Mutations in an antibody Fv against a C2 domain-containing protein

The target was a C2 domain-containing protein from Mesangiospermae, possibly a single domain of it.

Target sequence: MGSAVFDIEPFVEAVKIMHLGNLPNCTIITSVKPTRTSCLAEESHITWTDRKVVQDMVLRLQNVECGEVEIRLSWIDIPASRGL

Starting Fv, with the heavy chain (HC) and light chain (LC) each numbered sequentially: VH: EVQLLESGGGLVQPGGSLRLSCAASGFTLRTFTMSWVRQAPGKGLEWVSSINPNRDTTYYADSVKGRFTISRDNSKNTLYLQMNSLRAEDTAVYYCARWAIIGGDGDSDGFVWGQGTTVTVSS VL: QAVLTQPASLSASPGASASLTCTLRSGFNVGRIGIYWYQQKPGSPPQYLLRYLSDSHKQQGSGVPSRFSGSKDASANAGILLISGLQSEDEADYYCMIWDGDDEVFGGGTKLTVL

In silico complex, binder last:
Amino acid sequence: MGSAVFDIEPFVEAVKIMHLGNLPNCTIITSVKPTRTSCLAEESHITWTDRKVVQDMVLRLQNVECGEVEIRLSWIDIPASRGL
Amino acid sequence: EVQLLESGGGLVQPGGSLRLSCAASGFTLRTFTMSWVRQAPGKGLEWVSSINPNRDTTYYADSVKGRFTISRDNSKNTLYLQMNSLRAEDTAVYYCARWAIIGGDGDSDGFVWGQGTTVTVSS
Amino acid sequence: QAVLTQPASLSASPGASASLTCTLRSGFNVGRIGIYWYQQKPGSPPQYLLRYLSDSHKQQGSGVPSRFSGSKDASANAGILLISGLQSEDEADYYCMIWDGDDEVFGGGTKLTVL
Repeated sequence: MGSAVFDIEPFVEAVKIMHLGNLPNCTIITSVKPTRTSCLAEESHITWTDRKVVQDMVLRLQNVECGEVEIRLSWIDIPASRGL
Repeated sequence: EVQLLESGGGLVQPGGSLRLSCAASGFTLRTFTMSWVRQAPGKGLEWVSSINPNRDTTYYADSVKGRFTISRDNSKNTLYLQMNSLRAEDTAVYYCARWAIIGGDGDSDGFVWGQGTTVTVSS
Repeated sequence: QAVLTQPASLSASPGASASLTCTLRSGFNVGRIGIYWYQQKPGSPPQYLLRYLSDSHKQQGSGVPSRFSGSKDASANAGILLISGLQSEDEADYYCMIWDGDDEVFGGGTKLTVL
């Protein structure tokens, strides 16, 4: 069975620094590029999409011959959550 | 290096059609919002159209709505603008632009602009 | 009525500062809107300078000197591009832009002359 790991810190930072000023849909807040040590298969954008902070990732599976998994992170802003 | 290269401009008569192309290199066009912005001779910048990666949703300025169609071919990493029913007031340099990444990473530049392609609509 | 209004021209001396204004139409609140600024030299495409929402939420374009900065004048409902220590190469057209929903809206541009 394969596994993959990723760093959530860029997503958390995008949520923390995301301001509510009038952003159009699909605004790219930041992006994460693959490195030699990451499972990230391609550049991943962290976006303001449909009033959520969203990150889509394609990750290479470790410990298997081949395989990739696609995952999505979403953050829904709840009124008391702005402090994180 | 991120680059955008427009082509397909030229001289066309009123009522005619033209298709502009914008070849992207150094980034994957599919995941960005892309736009066309035009500039008439001696005039300011005017937004024309945008396409975003969320189901390729498209937006148009009122001045071109119903006449122009933005599209992209992700397999060719290319953006298009189909212009129909052209008018003299459509005469401009047409720029292809990639929307900014507003955070502070290596892709944190604002809009990335092409060099432009000139459309002249004249009898 | 135009959404964004910029003065057509402005002149300033080398070494001085220039304040370029971008006034939003009534119905827009400058305090809640990020203002984008572009520089365009003759014969060239526009070049991104900076984005300003607040001192806490701003972005300098890559390679743009720190003498370019953004601010706002809430009483005038205007964004401001400040250029300090003016140099001859700052002579250019300057455009502001905002998003109105998903639409890009440009100001008419200001021609800055450095004399």

All structures and outcomes were computer predictions, and nothing was measured at the bench.

1. With valine in place of LC Arg51, a framework residue, predicted affinity fell sharply. The arginine had made a hydrogen bond to target His19, which a short, nonpolar valine side chain cannot do. The variant could not be placed reliably on the target, so the loss of that bond was a likely cause but an unconfirmed one.

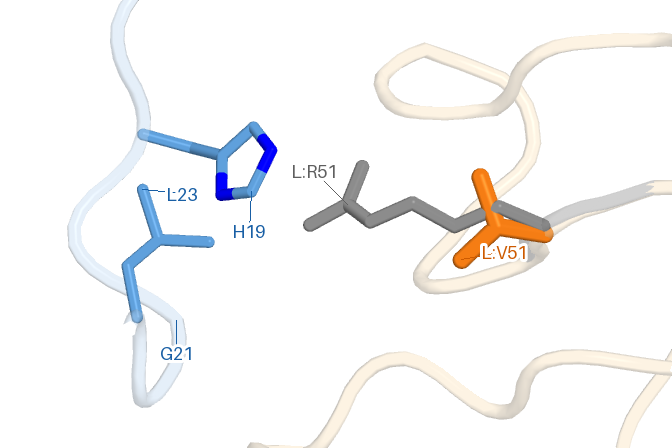
Valine (orange) in place of LC Arg51 (gray), overlaid on the earlier design's pose, with target His19, Gly21 and Leu23 in blue. These views use one predicted model apiece and draw its polar contacts as dashes; the text counts only contacts that most of the models share.

2. Tyrosine in place of HC Arg30, in CDR-H1, sent computed binding far down. The arginine had only grazed target Glu42, and the variant had no dependable bound position. A positive charge near the glutamate may have helped, but so slight a contact did not explain the size of the drop.

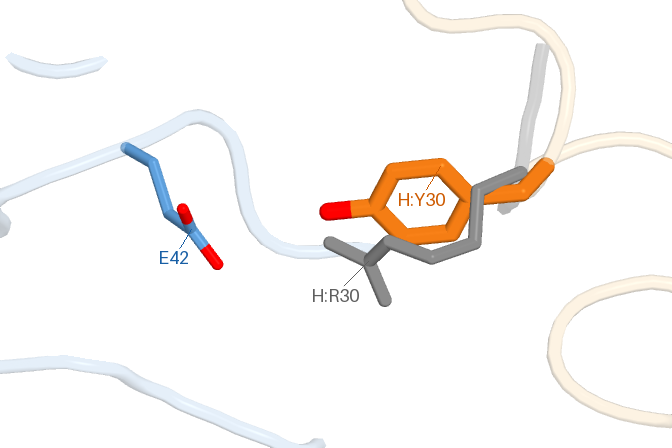
Tyrosine in place of HC Arg30, overlaid on the earlier design's pose, with target Glu42.

3. Glycine in place of LC Asp102, in CDR-L3, gave a much lower predicted affinity. The aspartate had formed a hydrogen bond with the backbone of target Asn25, whereas the variant's docking was uncertain. Glycine has no side chain to accept that bond, and it may also have loosened the loop.

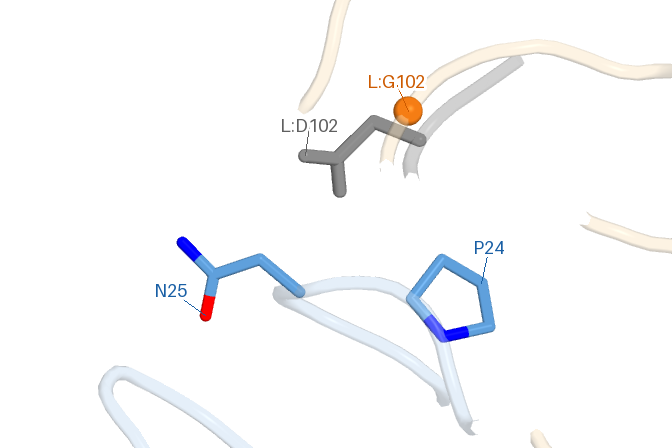
Glycine in place of LC Asp102, overlaid on the earlier design's pose, with target Pro24 and Asn25.

4. With aspartate in place of LC His57, in CDR-L2, computed binding went down. The histidine had lightly brushed target Ile17 and His19, and no clear binding mode emerged for the variant. A negative charge beside the nonpolar isoleucine could have been unfavorable, though these marginal contacts left the cause open.

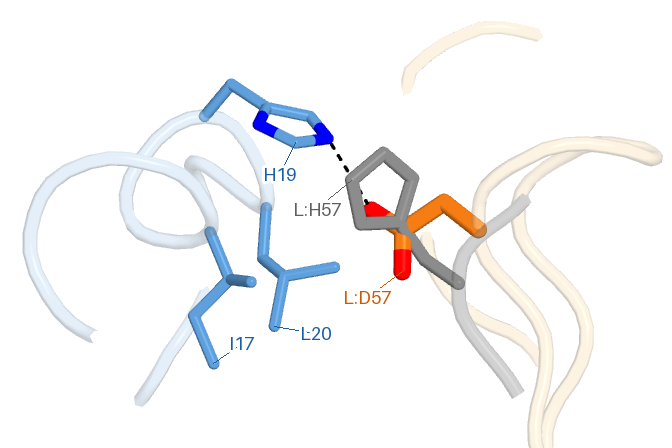
Aspartate in place of LC His57, with target Ile17, His19 and Leu20.

5. Leucine in place of HC Phe32, in CDR-H1, made predicted affinity fall steeply. The phenyl ring had rested against target Ile28 and His45, while the leucine variant found no reliable placement. Since leucine is also hydrophobic, the result suggested that the ring's size or flat shape mattered.

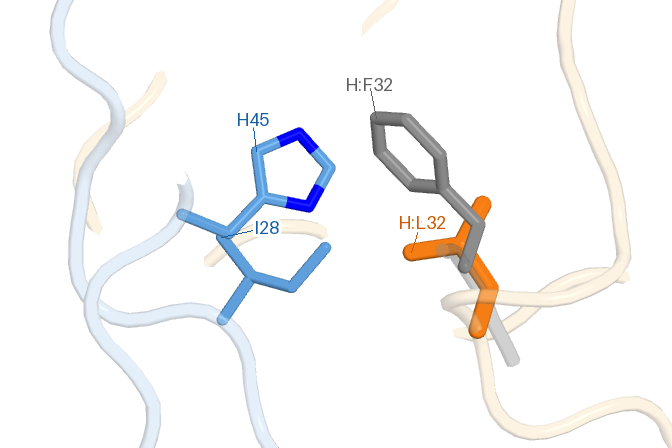
Leucine in place of HC Phe32, with target Ile28 and His45.

6. For asparagine in place of HC Phe32, predicted affinity was far lower than for the best design so far, still the starting Fv. The variant's bound arrangement was again uncertain. A small polar amide was probably a poor substitute for the broad ring surface that had met target Ile28 and His45.

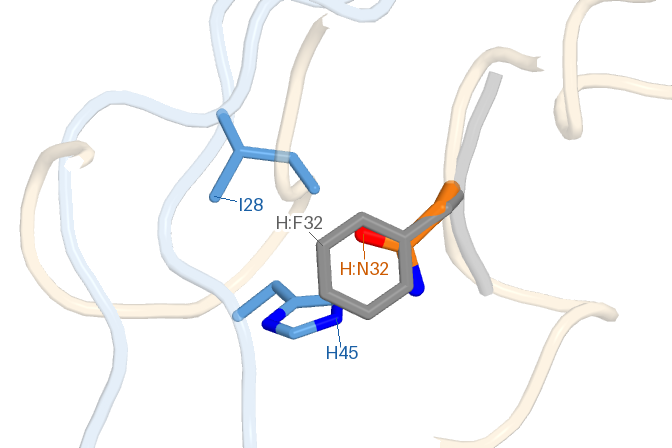
Asparagine in place of HC Phe32, overlaid on the earlier design's pose, with target Ile28 and His45.

7. Glutamine in place of LC Leu53, in CDR-L2, brought computed binding down. The leucine had lain against target His19, and the variant was too uncertainly positioned for new contacts to be assigned. The histidine ring may have been better served by a nonpolar neighbor than by a flexible, polar one.

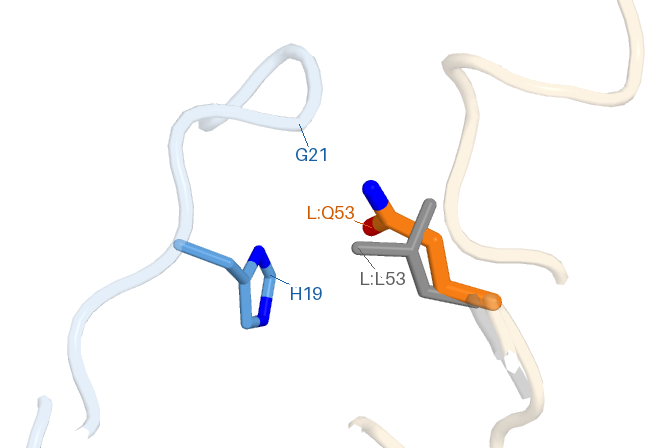
Glutamine in place of LC Leu53, overlaid on the earlier design's pose, with target His19 and Gly21.

8. With isoleucine in place of LC Trp99, in CDR-L3, predicted affinity was much lower. The tryptophan had pressed against target Pro24, and the variant gave no trustworthy complex. Proline often sits well on an aromatic face, which the smaller, branched isoleucine presumably could not mimic.

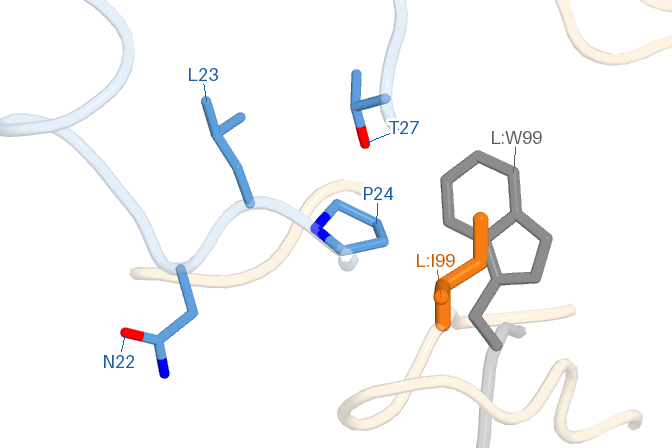
Isoleucine in place of LC Trp99, with target Asn22, Leu23, Pro24 and Thr27.

9. With asparagine in place of HC Gly103, in CDR-H3, predicted affinity rose sharply. The glycine had made a backbone-to-backbone hydrogen bond with target Ile29. Asparagine kept it and added packing against target Ile17 and Ile29. Elsewhere, the salt bridge from HC Asp107 to target Lys33 disappeared, a loss that the new packing apparently outweighed. This variant became the best design so far, and HC Asn103 was carried forward.

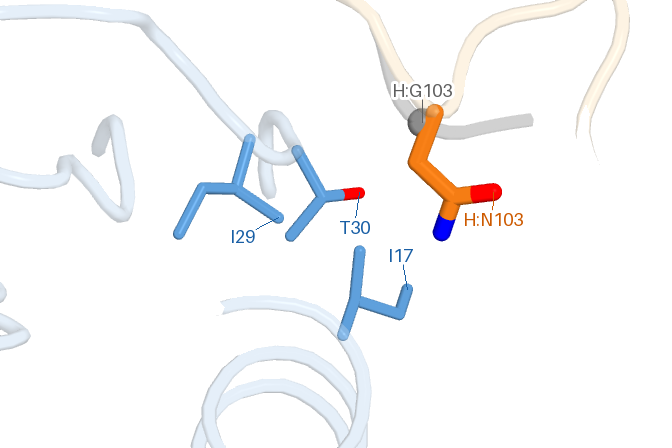
Asparagine in place of HC Gly103, with target Ile17, Ile29 and Thr30.

10. Glutamate in place of HC Trp99, in CDR-H3, lowered predicted affinity relative to the new best design so far. Like its LC counterpart, this tryptophan had leaned on target Pro24. The glutamate held no consistent contact with the target, probably because a charged carboxylate offers little to a nonpolar proline ring.

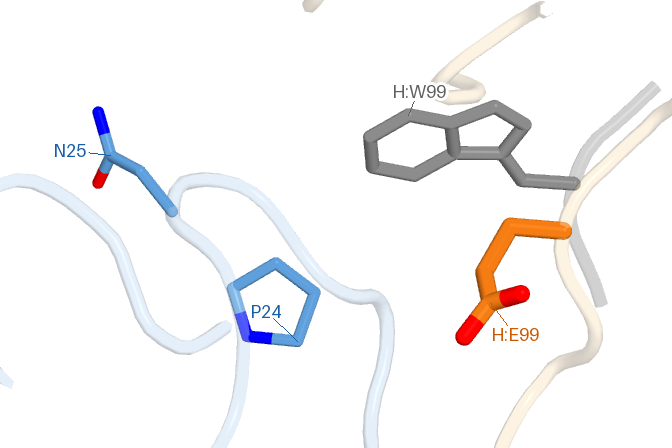
Glutamate in place of HC Trp99, with target Pro24 and Asn25.

11. With valine in place of HC Trp99, computed binding also went down. The contact with target Pro24 was lost, and nothing stable replaced it. As a charged and a nonpolar substitute had fared alike, the reach and broad face of tryptophan seemed to be what counted.

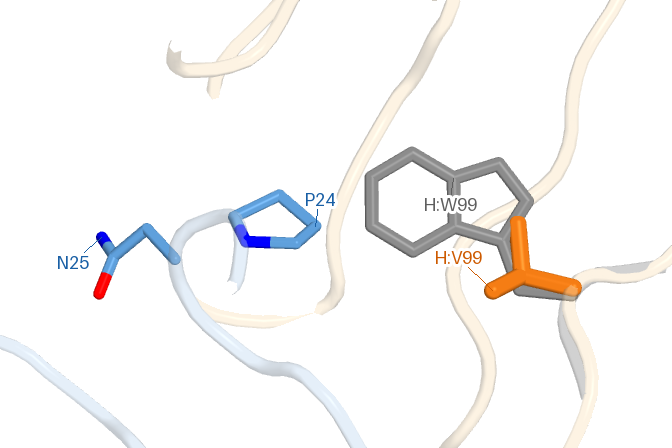
Valine in place of HC Trp99, with target Pro24 and Asn25.

12. Leucine in place of HC Asn54, in CDR-H2, left predicted affinity about the same. The asparagine had touched target Cys26 and Thr49 and made a hydrogen bond to target Asp50, while leucine kept only the Cys26 contact. Either the lost interactions contributed little or nonpolar packing made up for them. The mutation was not carried forward.

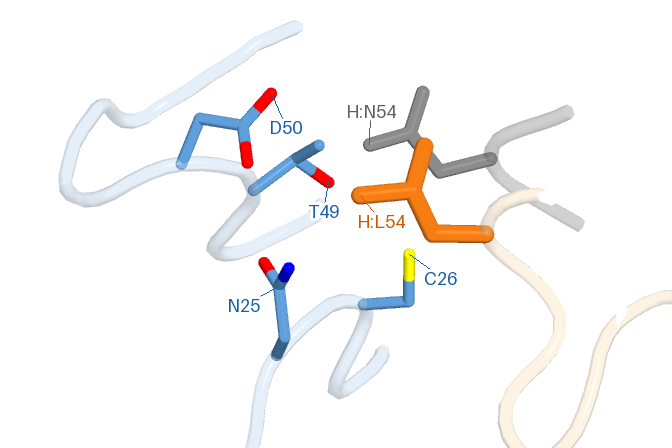
Leucine in place of HC Asn54, with target Asn25, Cys26, Thr49 and Asp50.

13. Isoleucine in place of HC Phe32 took computed binding a long way down. Where the ring had met target Ile28 and His45, no contacts could be assigned, because the variant's placement was unreliable. Together with leucine and asparagine, this pointed to a need for an aromatic side chain here.

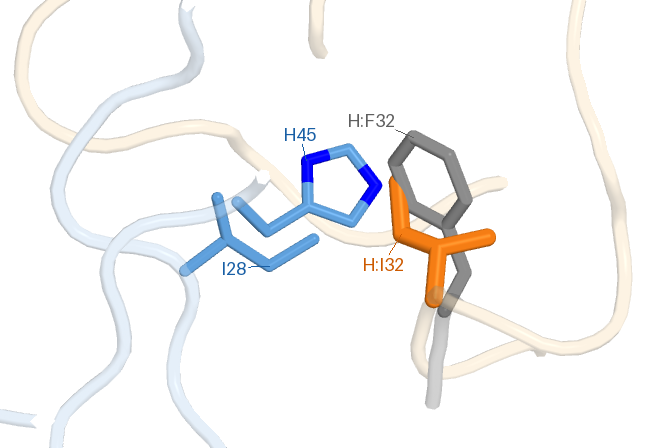
Isoleucine in place of HC Phe32, with target Ile28 and His45.

14. With glutamine in place of HC Ile101, in CDR-H3, predicted affinity fell. The isoleucine had nestled against Ile28 and Thr30 on a target strand. Glutamine still touched target Ile28 and gained a hydrogen bond to target Ser31, but no longer met Thr30. The new bond apparently did not repay the loss of branched, nonpolar packing.

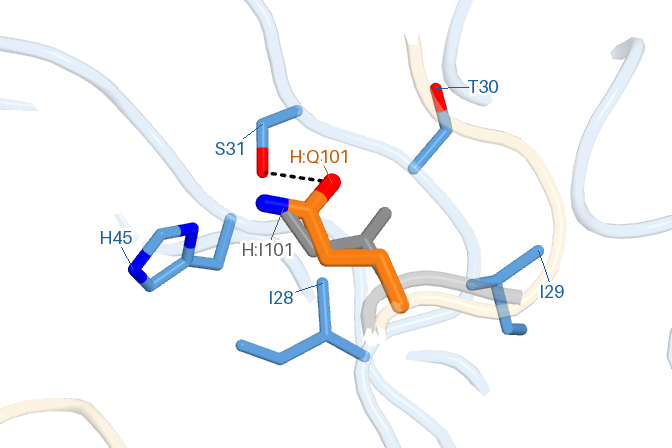
Glutamine in place of HC Ile101, with target Ile28, Ile29, Thr30, Ser31 and His45.

15. Leucine in place of HC Thr31, in CDR-H1, gave a lower predicted affinity. The threonine had both touched target His45 and formed a hydrogen bond with it. Leucine stayed in contact but lost the bond, suggesting that this histidine favored a small polar partner here over added hydrophobic bulk.

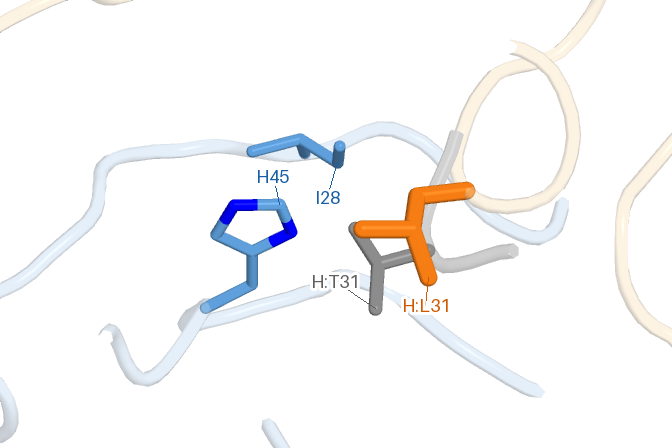
Leucine in place of HC Thr31, with target Ile28 and His45.

16. With leucine in place of HC Tyr59, in CDR-H2, computed binding went up. The tyrosine had only skimmed target Asn25, and leucine made no lasting contact with the target, so the contacts did not explain the gain. A smaller side chain at the rim may have let nearby loops settle. The variant, carrying HC Asn103 and HC Leu59, became the best design so far.

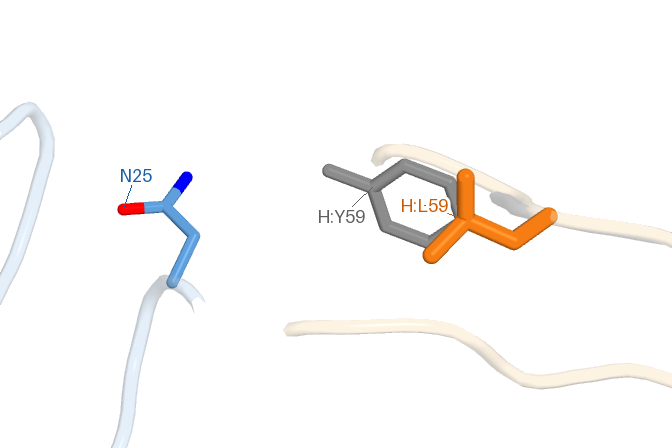
Leucine in place of HC Tyr59, with target Asn25.

17. Histidine in place of HC Asn103 made predicted affinity fall steeply. In the best design so far, the asparagine had sat against target Ile29 and shared a backbone hydrogen bond with it. Histidine touched target Ile17 and Ile29, but the backbone bond now went to target Thr30. The bulkier ring may have pushed the loop out of the alignment that both glycine and asparagine had allowed.

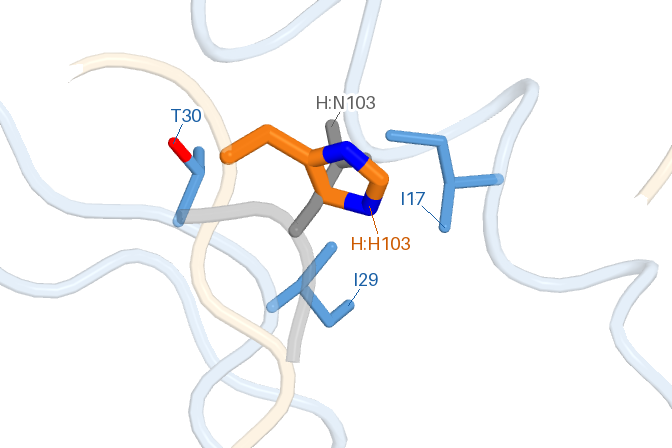
Histidine in place of HC Asn103, with target Ile17, Ile29 and Thr30.

18. For methionine in place of HC Ile102, in CDR-H3, predicted affinity was far lower. The isoleucine had fitted against target Leu23, Thr27 and Ile29, with its backbone hydrogen-bonded to that of target Ile28. Methionine met only target Thr30. HC Thr31 also lost its hydrogen bond to target His45, and HC Asn103 lost its packing against target Ile29. The branched isoleucine thus appeared to anchor the loop in a way that the longer, flexible methionine did not.

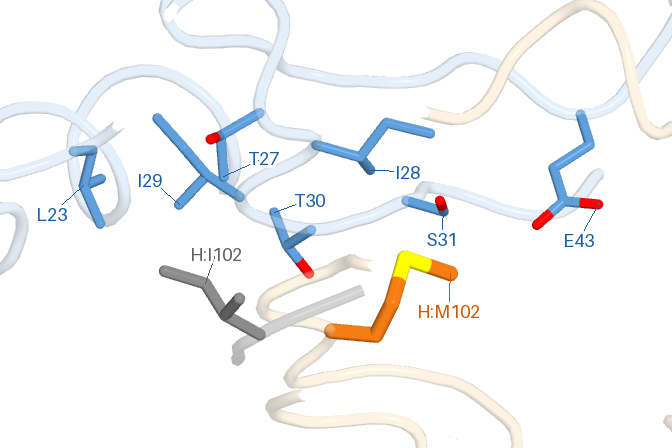
Methionine in place of HC Ile102, with target Leu23, Thr27 through Ser31, and Glu43.

The best design overall carried asparagine in place of HC Gly103 and leucine in place of HC Tyr59. Its predicted affinity was far higher than that of the starting Fv, and its interface was modelled with moderate confidence.

Final sequence: VH: EVQLLESGGGLVQPGGSLRLSCAASGFTLRTFTMSWVRQAPGKGLEWVSSINPNRDTTLYADSVKGRFTISRDNSKNTLYLQMNSLRAEDTAVYYCARWAIINGDGDSDGFVWGQGTTVTVSS VL: QAVLTQPASLSASPGASASLTCTLRSGFNVGRIGIYWYQQKPGSPPQYLLRYLSDSHKQQGSGVPSRFSGSKDASANAGILLISGLQSEDEADYYCMIWDGDDEVFGGGTKLTVL

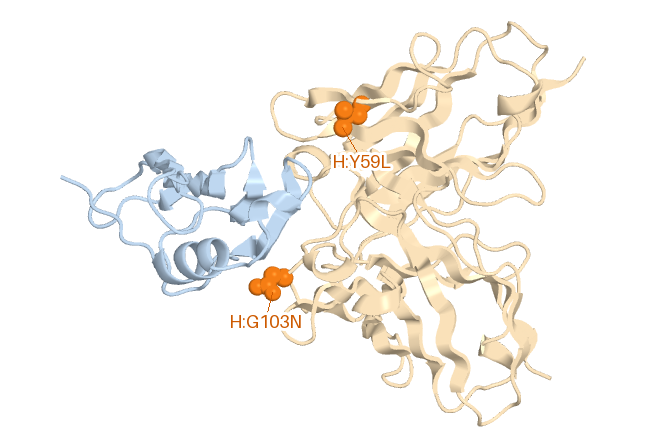
The whole final complex, with the target in pale blue, the binder in pale orange and the changed side chains, HC Leu59 and HC Asn103, as orange spheres.

The predictions favored a binder whose CDR-H3 lay along the target strand from Cys26 to Ser31, with backbone hydrogen bonds to target Ile28 and Ile29. That loop did best with branched, nonpolar side chains at HC Ile101 and Ile102, and with the modestly sized HC Asn103, which added packing while preserving the backbone pairing. Around it, aromatic residues were preferred: HC Phe32 against target Ile28 and His45, and both HC Trp99 and LC Trp99 against target Pro24.

Among polar contacts, the predictions favored HC Thr31 bonding to target His45 and LC Asp102 bonding to the backbone of target Asn25. Near target His19 they favored keeping LC Leu53, His57 and Arg51, although the arginine's hydrogen bond was not among the final contacts. HC Arg30 was also worth keeping, for unclear reasons. There was more freedom in CDR-H2, where leucine was tolerated at HC position 54 and preferred to tyrosine at HC position 59.

The changes to avoid, by these predictions, were trading the central aromatic rings for smaller side chains, making the nonpolar contacts polar, removing the hydrogen-bonding side chains facing target His45 and Asn25, and disturbing the backbone pairing between CDR-H3 and the target strand.